Tuning a nanobody against a Leptospiraceae acylphosphatase

The starting design is a 118-residue nanobody (VHH) with no reliably predicted way of sitting on its target, an acylphosphatase from Leptospiraceae. All structures and outcomes here are computed predictions, untested by experiment.

Target sequence: MDSASPQISSLRIVVHGRVQGVGFRQFTAGKARQYRIRGQVRNMPDGTVECIALADEATMKRFLADLQKGPLFSRVDRVITEKIQATEVPDFRIVY

Starting nanobody: QVQLQESGGGLVQAGGSLRLSCAASGTSFGILLMGWYRQAPGKERELVAGITLGGIPHYADSVKSRFTISRDNAKNTVYLQMNSLKPEDTAVYYCAALLLSDLDRVYWGQGTQVTVSS

Computed backbone of the complex, before any changes:
């Protein structure tokens, strides 16, 4: 059971590939709400999608697996993660 | 619940054109993505073209500049204009849709055959 410790961690997640303009942010927000993950997602000027996510380890693992697959029409080449200290937020939002 | 109805396939000589249509019914919810995949005999299904709710198109490299995808939101219909067709474009073309209400499920049409003779 990988949920034995409900410690919340914060990740900065950067998704590379054909990931902008393919509904990736909406897909990410939908998955985050499904899992009750707090944070944000936005398009970056370099063509990547950045997601800040606050979740326990088991939930984060499932979320990352979904982002690796991506929505219909996307091509995910790489998913880079970094542990961060993020300001707590009450929900998950798409930032423009 | 959601049904996708393709039309416009057929037999055409190389260099010719076809226009595929896909009409979506049975949904009162936003369709995040609609588009086309194709599958030739013995090959994996591959993306041809897709279009977001906001009208942003995407194309596979092999069809870029020859194919144009468009969307009529009033009719819940997506169109694929295929010009300068080549024998390698021969495949069954499938309409696909992803709904905002169900991001784990891709809805597929039954497919329409496109055959390009040399």

Residues are numbered sequentially along each chain, without an antibody numbering scheme. Every change is in the binder, and each variant is built from and compared with the best design so far, called the parent.

1. What is the expected affinity change for p.Leu33Ile + p.Ile56Ser? Result: a predicted increase, and the variant becomes the parent. The binder now has a defined pose, with Ile33 in CDR1 nestled against the target's Pro71, Leu72 and Phe73, and Ser56 in CDR2 grazing target Gly21. A branched hydrocarbon suits the greasy Pro71 loop, though either change could be behind the gain.

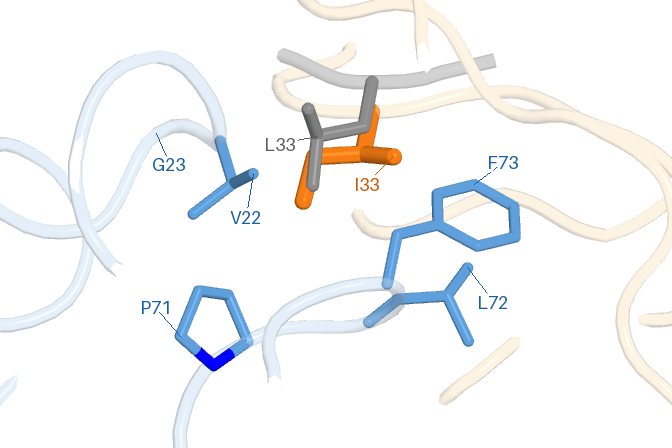
The p.Leu33Ile change, old side chain gray and new one orange, with target residues including Pro71, Leu72 and Phe73 in blue. Dashes in these pictures mark polar contacts in a single prediction; only those that persist from model to model count as bonds in the text.

2. Relative to the parent, would p.Met34Arg be expected to raise or lower binding? Result: lower it, most likely by a lot. Binder Met34 in CDR1 only brushes target Phe73, yet with arginine the binder cannot be placed reliably. This side chain usually points into a nanobody's core, so a buried charge may disturb the loop it supports.

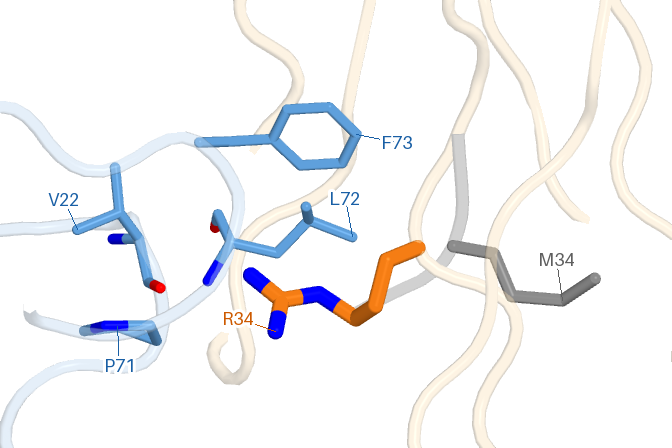
The p.Met34Arg change overlaid on the parent's pose, near target Val22, Pro71, Leu72 and Phe73.

3. What happens to binding with p.Gly35Asp + p.Leu98His? Result: it likely falls sharply. In the parent, Gly35 of CDR1 skims target Phe73 and Leu98 of CDR3 rests on target Pro71; the variant has no dependable pose. Both changes bring polar groups to a hydrophobic patch, where shedding their water is probably costly.

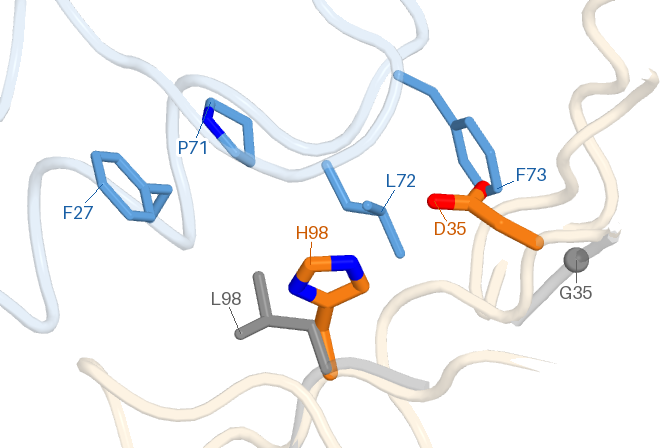
The p.Gly35Asp + p.Leu98His changes overlaid on the parent's pose, with target Phe27, Pro71, Leu72 and Phe73.

4. What does p.Ile33Ala + p.Asp104Glu mean for target engagement? Result: probably much weaker engagement. The parent's Ile33 covers target Pro71, Leu72 and Phe73. Its Asp104, in CDR3, makes a salt bridge with target Lys31 and a hydrogen bond to target Gln34, while lying near the target's like-charged Asp66. The variant loses its defined pose. Alanine may leave a hydrophobic gap, and the longer glutamate may misplace the charge.

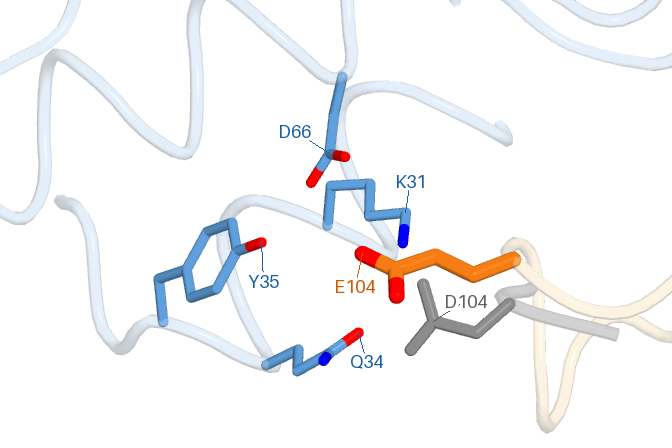
The p.Asp104Glu change overlaid on the parent's pose, with target Lys31, Gln34, Tyr35 and Asp66.

5. Would p.Ile51Leu + p.Leu98Ile be worth keeping? Result: no, predicted binding declines steeply. Binder Ile51 in CDR2 has only a glancing contact with target Phe73, while binder Leu98 leans on target Pro71. Swapping these isomers leaves no trustworthy pose. Since hydrophobicity is essentially preserved, where the side chain branches seems to matter at one or both sites.

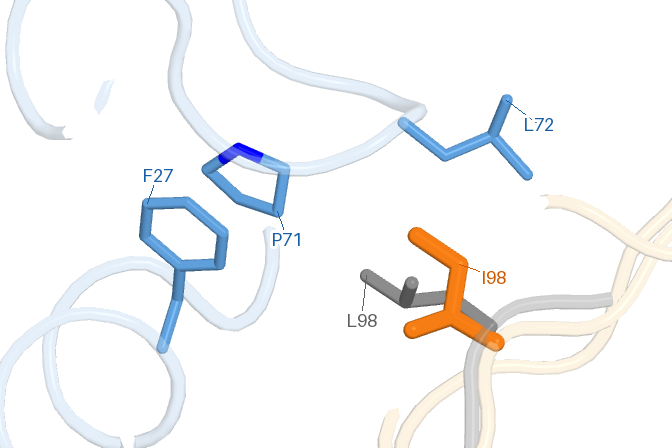
The p.Leu98Ile change beside target Phe27, Pro71 and Leu72.

6. How is affinity expected to shift with p.Leu32Gln + p.Thr52Asn? Result: a predicted decrease. The parent's Leu32 in CDR1 lies against Gln26 and Phe27 of a target helix, and its Thr52 in CDR2 meets target Val22. With amides at both sites, the placement becomes uncertain, plausibly because they offer less nonpolar surface to these partners.

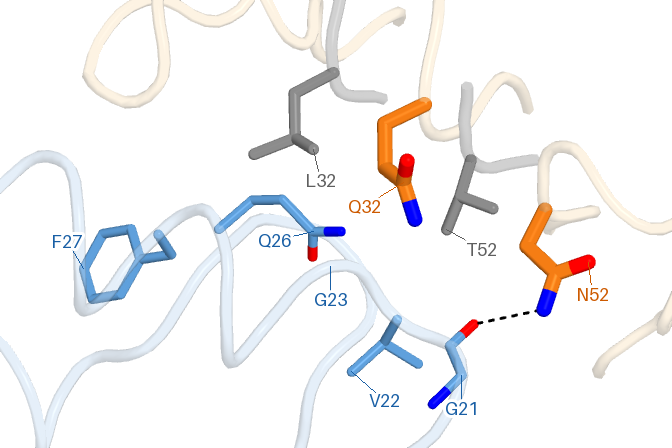
The p.Leu32Gln + p.Thr52Asn changes with target Gly21, Val22, Gly23, Gln26 and Phe27.

7. Should p.His58Thr raise or lower binding? Result: raise it, most likely, and this is the new parent. Binder His58 in CDR2 touches and hydrogen bonds to target Arg18. Threonine gives up that bond but keeps the packing and also reaches target Val22. Elsewhere, binder Tyr37 gains a hydrogen bond to the backbone of target Phe73, and binder Ala96 and Leu98 meet target Leu72. The smaller residue may let the whole face settle closer.

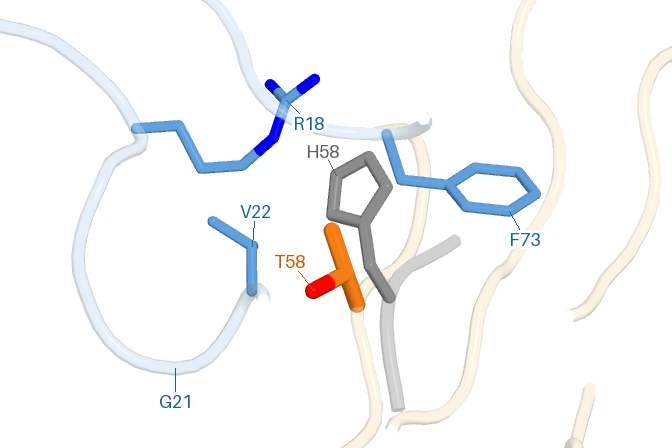
The p.His58Thr change with target Arg18, Gly21, Val22 and Phe73.

8. What happens to binding with p.Met34Ile + p.Leu98Met? Result: it likely goes up, and both changes carry forward. Binder Met98 retains leucine's contacts with target Pro71 and Leu72 and adds target Phe27, while binder Ile34 brushes target Phe73 as methionine does. The binder's Tyr37 hydrogen bond and Ala96 contact disappear. Flexible methionine spanning the target's loop and helix is an appealing explanation, but the change at 34 could also contribute.

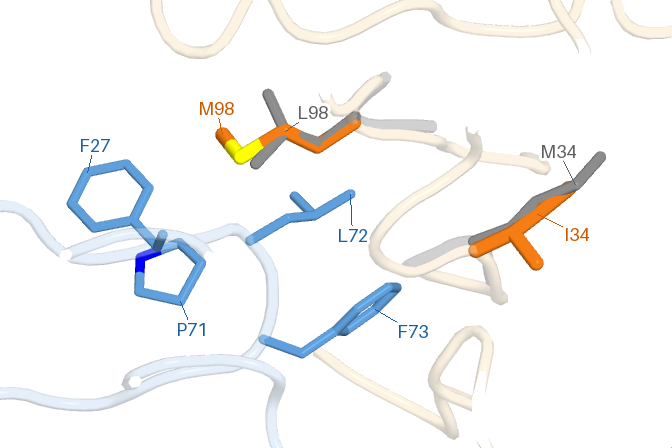
The p.Met34Ile + p.Leu98Met changes with target Phe27, Pro71, Leu72 and Phe73.

9. How does p.Gly30Ser affect target engagement? Result: probably no real difference, so the parent stays. Neither glycine nor serine at this CDR1 position keeps up a contact with the target, which fits a site with room for a small polar group.

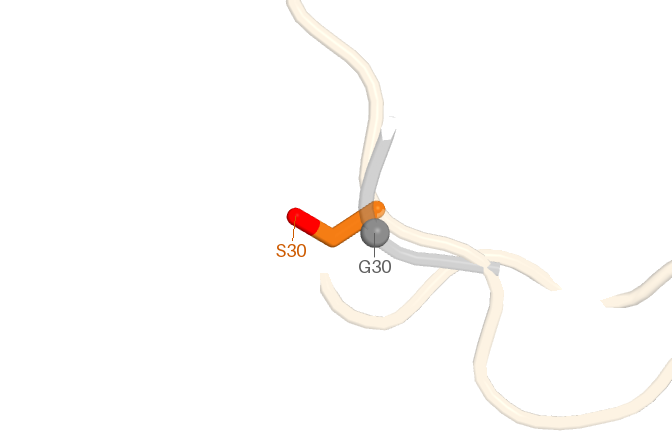
The p.Gly30Ser change, with no target residue near enough to draw.

10. Is p.Gly35Leu worth adopting? Result: no, modelled binding drops heavily. Binder Gly35 just reaches target Phe73, and with leucine there the complex has no clear arrangement. Even a hydrophobic replacement fares badly beside this hydrophobic patch, suggesting that glycine's value is the space it leaves.

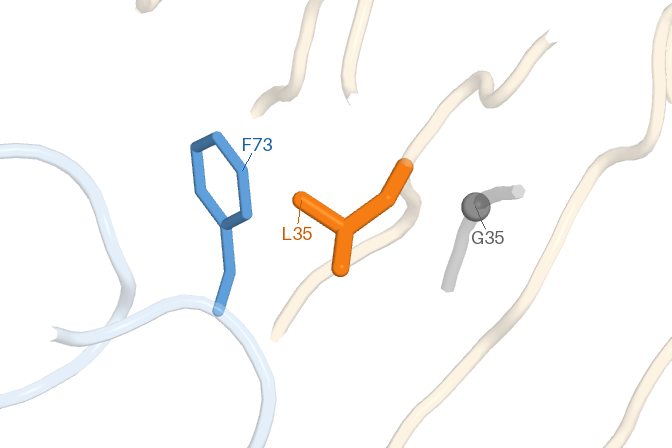
The p.Gly35Leu change next to target Phe73.

11. What is the expected affinity change for p.Ile34Ala + p.Ser56Thr? Result: a computed decrease. Binder position 34 still skims target Phe73, and binder position 56 still sits against target Gly21. The losses are elsewhere: binder Leu32 leaves target Gly23, and binder Thr58 leaves target Val22. An underfilled core at 34 or extra bulk at 56 could be shifting the loops.

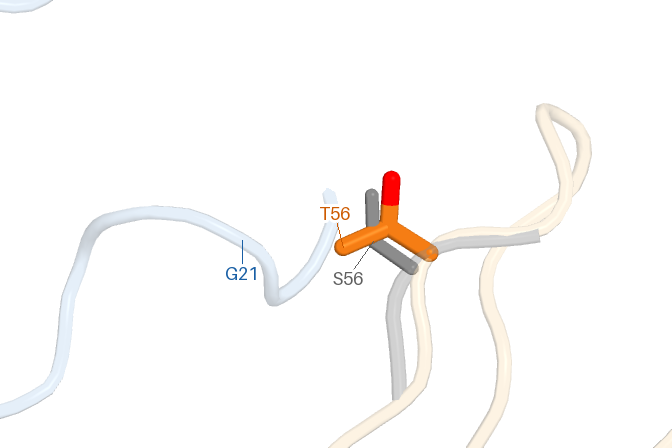
The p.Ser56Thr change next to target Gly21.

12. Would p.Gly35Ala be expected to raise or lower binding? Result: lower it greatly, most likely. In place of glycine's light touch on target Phe73, binder Ala35 presses on target Leu72. Target Phe73 loses binder Tyr37 and picks up binder Thr58, while binder Ser56 parts from target Gly21. A single methyl group appears enough to rearrange a close fit.

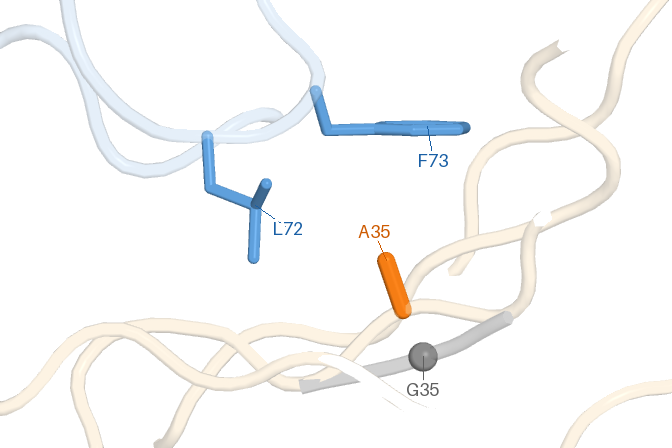
The p.Gly35Ala change with target Leu72 and Phe73.

13. What becomes of binding with p.Ile33Arg + p.Ser56Gly? Result: it likely plunges. The parent's Ile33 sits among target Val22, Leu72 and Phe73, with its Ser56 on target Gly21, whereas the variant finds no convincing position. A long, charged arginine seems ill suited to that nonpolar cluster, and removing the serine side chain may add to the loss.

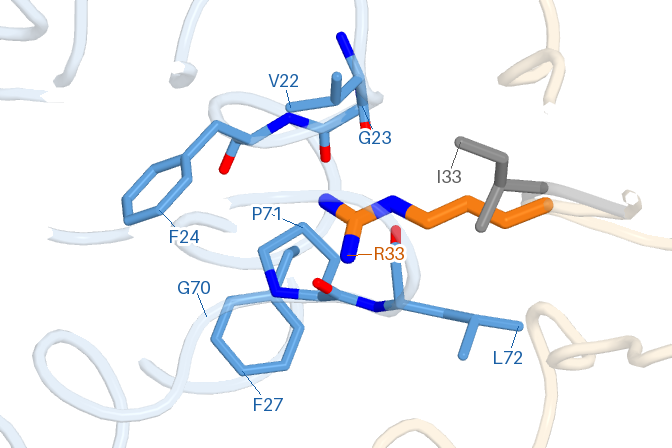
The p.Ile33Arg change overlaid on the parent's pose, with target residues including Val22, Phe27, Pro71 and Leu72.

14. What follows for target engagement from p.Ile34Met + p.Leu103Pro? Result: probably far weaker engagement. Binder Pro103 in CDR3 meets target Phe27, Gly30 and Lys31 just as leucine does, and the restored binder Met34 still grazes target Phe73. Only the contact of binder Leu32 with target Gly23 goes, which hardly explains so large a drop. Proline may strain CDR3, or isoleucine may be the better support at 34.

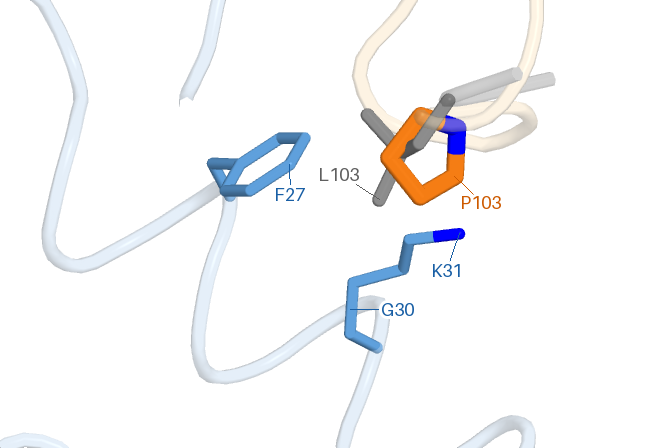
The p.Leu103Pro change against target Phe27, Gly30 and Lys31.

15. Would p.Ile33Val + p.Gly35Tyr be worth keeping? Result: no, predicted binding is much poorer. The parent's Ile33 engages target Val22, Leu72 and Phe73, with its Gly35 at the edge of that last residue; the variant has no settled pose. Crowding by tyrosine would match the other replacements of binder Gly35, although the shorter valine may cost some packing too.

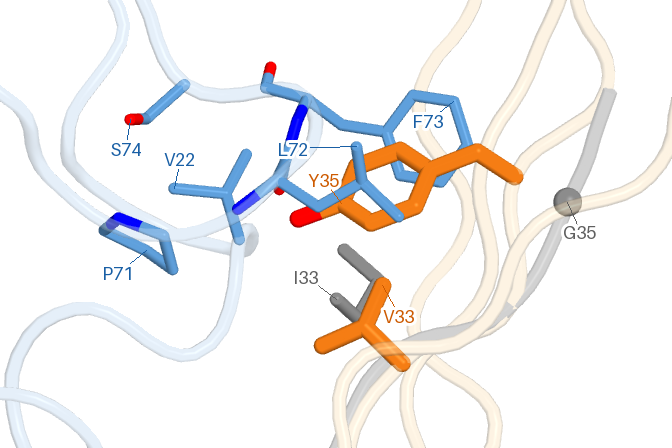
The p.Ile33Val + p.Gly35Tyr changes overlaid on the parent's pose, with target residues including Val22, Leu72 and Phe73.

16. How is affinity expected to shift with p.Leu100Ile + p.Leu103Ile? Result: a predicted decrease. In CDR3, Ile100 loses leucine's faint contact with target Gln26, while Ile103 keeps target Phe27, Gly30 and Lys31. Binder Tyr37 regains its hydrogen bond to the backbone of target Phe73, and binder Asp104 bonds to target Gln34 and is no longer close to target Asp66. These shifts look mostly helpful, so the contacts do not account for the decline.

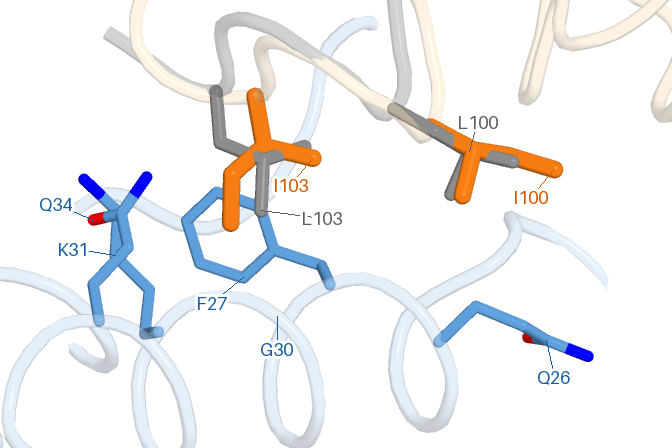
The p.Leu100Ile + p.Leu103Ile changes with target Gln26, Phe27, Gly30, Lys31 and Gln34.

17. Should p.Phe29Ser + p.Leu53Arg raise or lower binding? Result: raise it, most likely, and the variant takes over as parent. Binder positions 29 in CDR1 and 53 in CDR2 make no lasting target contact before or after, so contacts offer no explanation. Trading hydrophobic side chains for polar ones might influence loop shape or discourage competing poses.

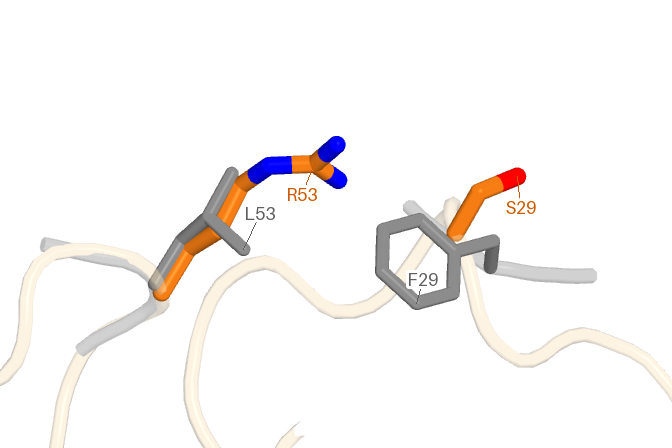
The p.Phe29Ser + p.Leu53Arg changes, with no target residue near enough to draw.

18. What happens to binding with p.Gly50Asp + p.Thr52Arg? Result: it likely goes down a long way. In the parent's CDR2, Gly50 lightly touches target Phe73 and Thr52 rests on target Val22. The variant cannot be positioned with any certainty. Both changes add bulk and charge beside nonpolar residues, and either could spoil the fit.

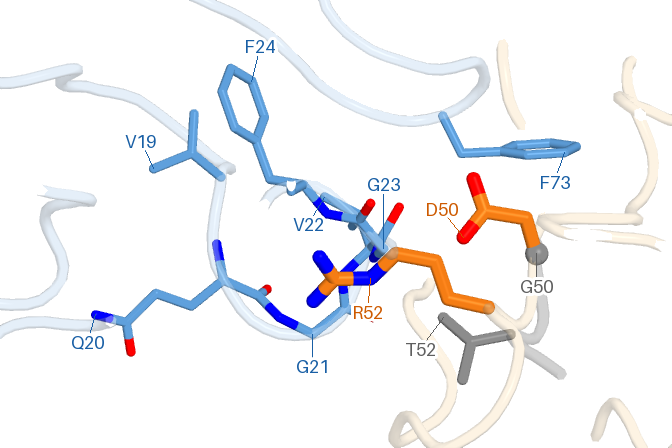
The p.Gly50Asp + p.Thr52Arg changes overlaid on the parent's pose, with target residues including Gly21, Val22 and Phe73.

The best design overall is variant 17, which carries p.Phe29Ser + p.Leu33Ile + p.Met34Ile + p.Leu53Arg + p.Ile56Ser + p.His58Thr + p.Leu98Met. It is predicted to bind far better than the starting design, and its interface is modelled with confidence.

Final nanobody: QVQLQESGGGLVQAGGSLRLSCAASGTSSGILIIGWYRQAPGKERELVAGITRGGSPTYADSVKSRFTISRDNAKNTVYLQMNSLKPEDTAVYYCAAMLLSDLDRVYWGQGTQVTVSS

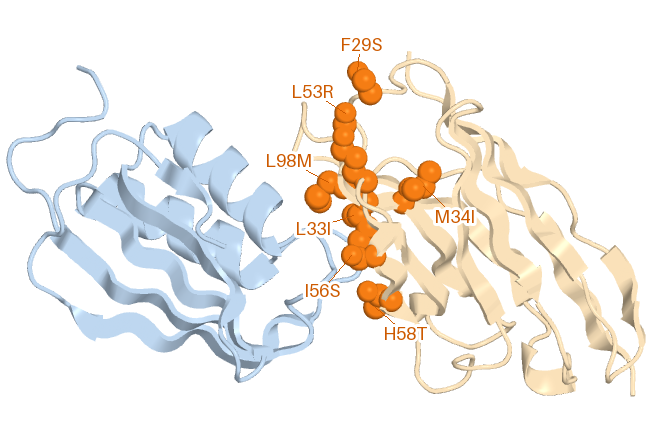
The whole final complex, with the target pale blue, the binder pale orange and side chains that differ from the start as orange spheres.

For this target, the predictions favor a closely fitted, largely hydrophobic face around its Pro71, Leu72 and Phe73 loop and the nearby Val22 and Phe27. Binder Ile33 links target Val22 to that loop, and binder Met98 links the loop to target Phe27. The binder's framework residues Tyr37 and Leu47, with Val106 in CDR3, complete the nonpolar surround.

Along the target helix, the favored design places leucines at binder positions 32 and 103, and pairs binder Asp104 with target Lys31 despite the nearby target Asp66. Facing target Arg18, Gly21 and Val22, it uses small hydroxyl-bearing side chains: binder Thr52, Ser56 and Thr58. Of all the retained changes, only p.His58Thr shows its predicted benefit in isolation.

The predictions argue most directly for keeping glycine at binder position 35, where even alanine is costly, and for a sizeable hydrophobic residue rather than arginine at 34. The paired changes also caution against charges or amides facing the hydrophobic patch, and against treating leucine and isoleucine as interchangeable. Extra hydrogen bonds do not reliably accompany better predicted binding here; shape and nonpolar packing appear to be the better guides.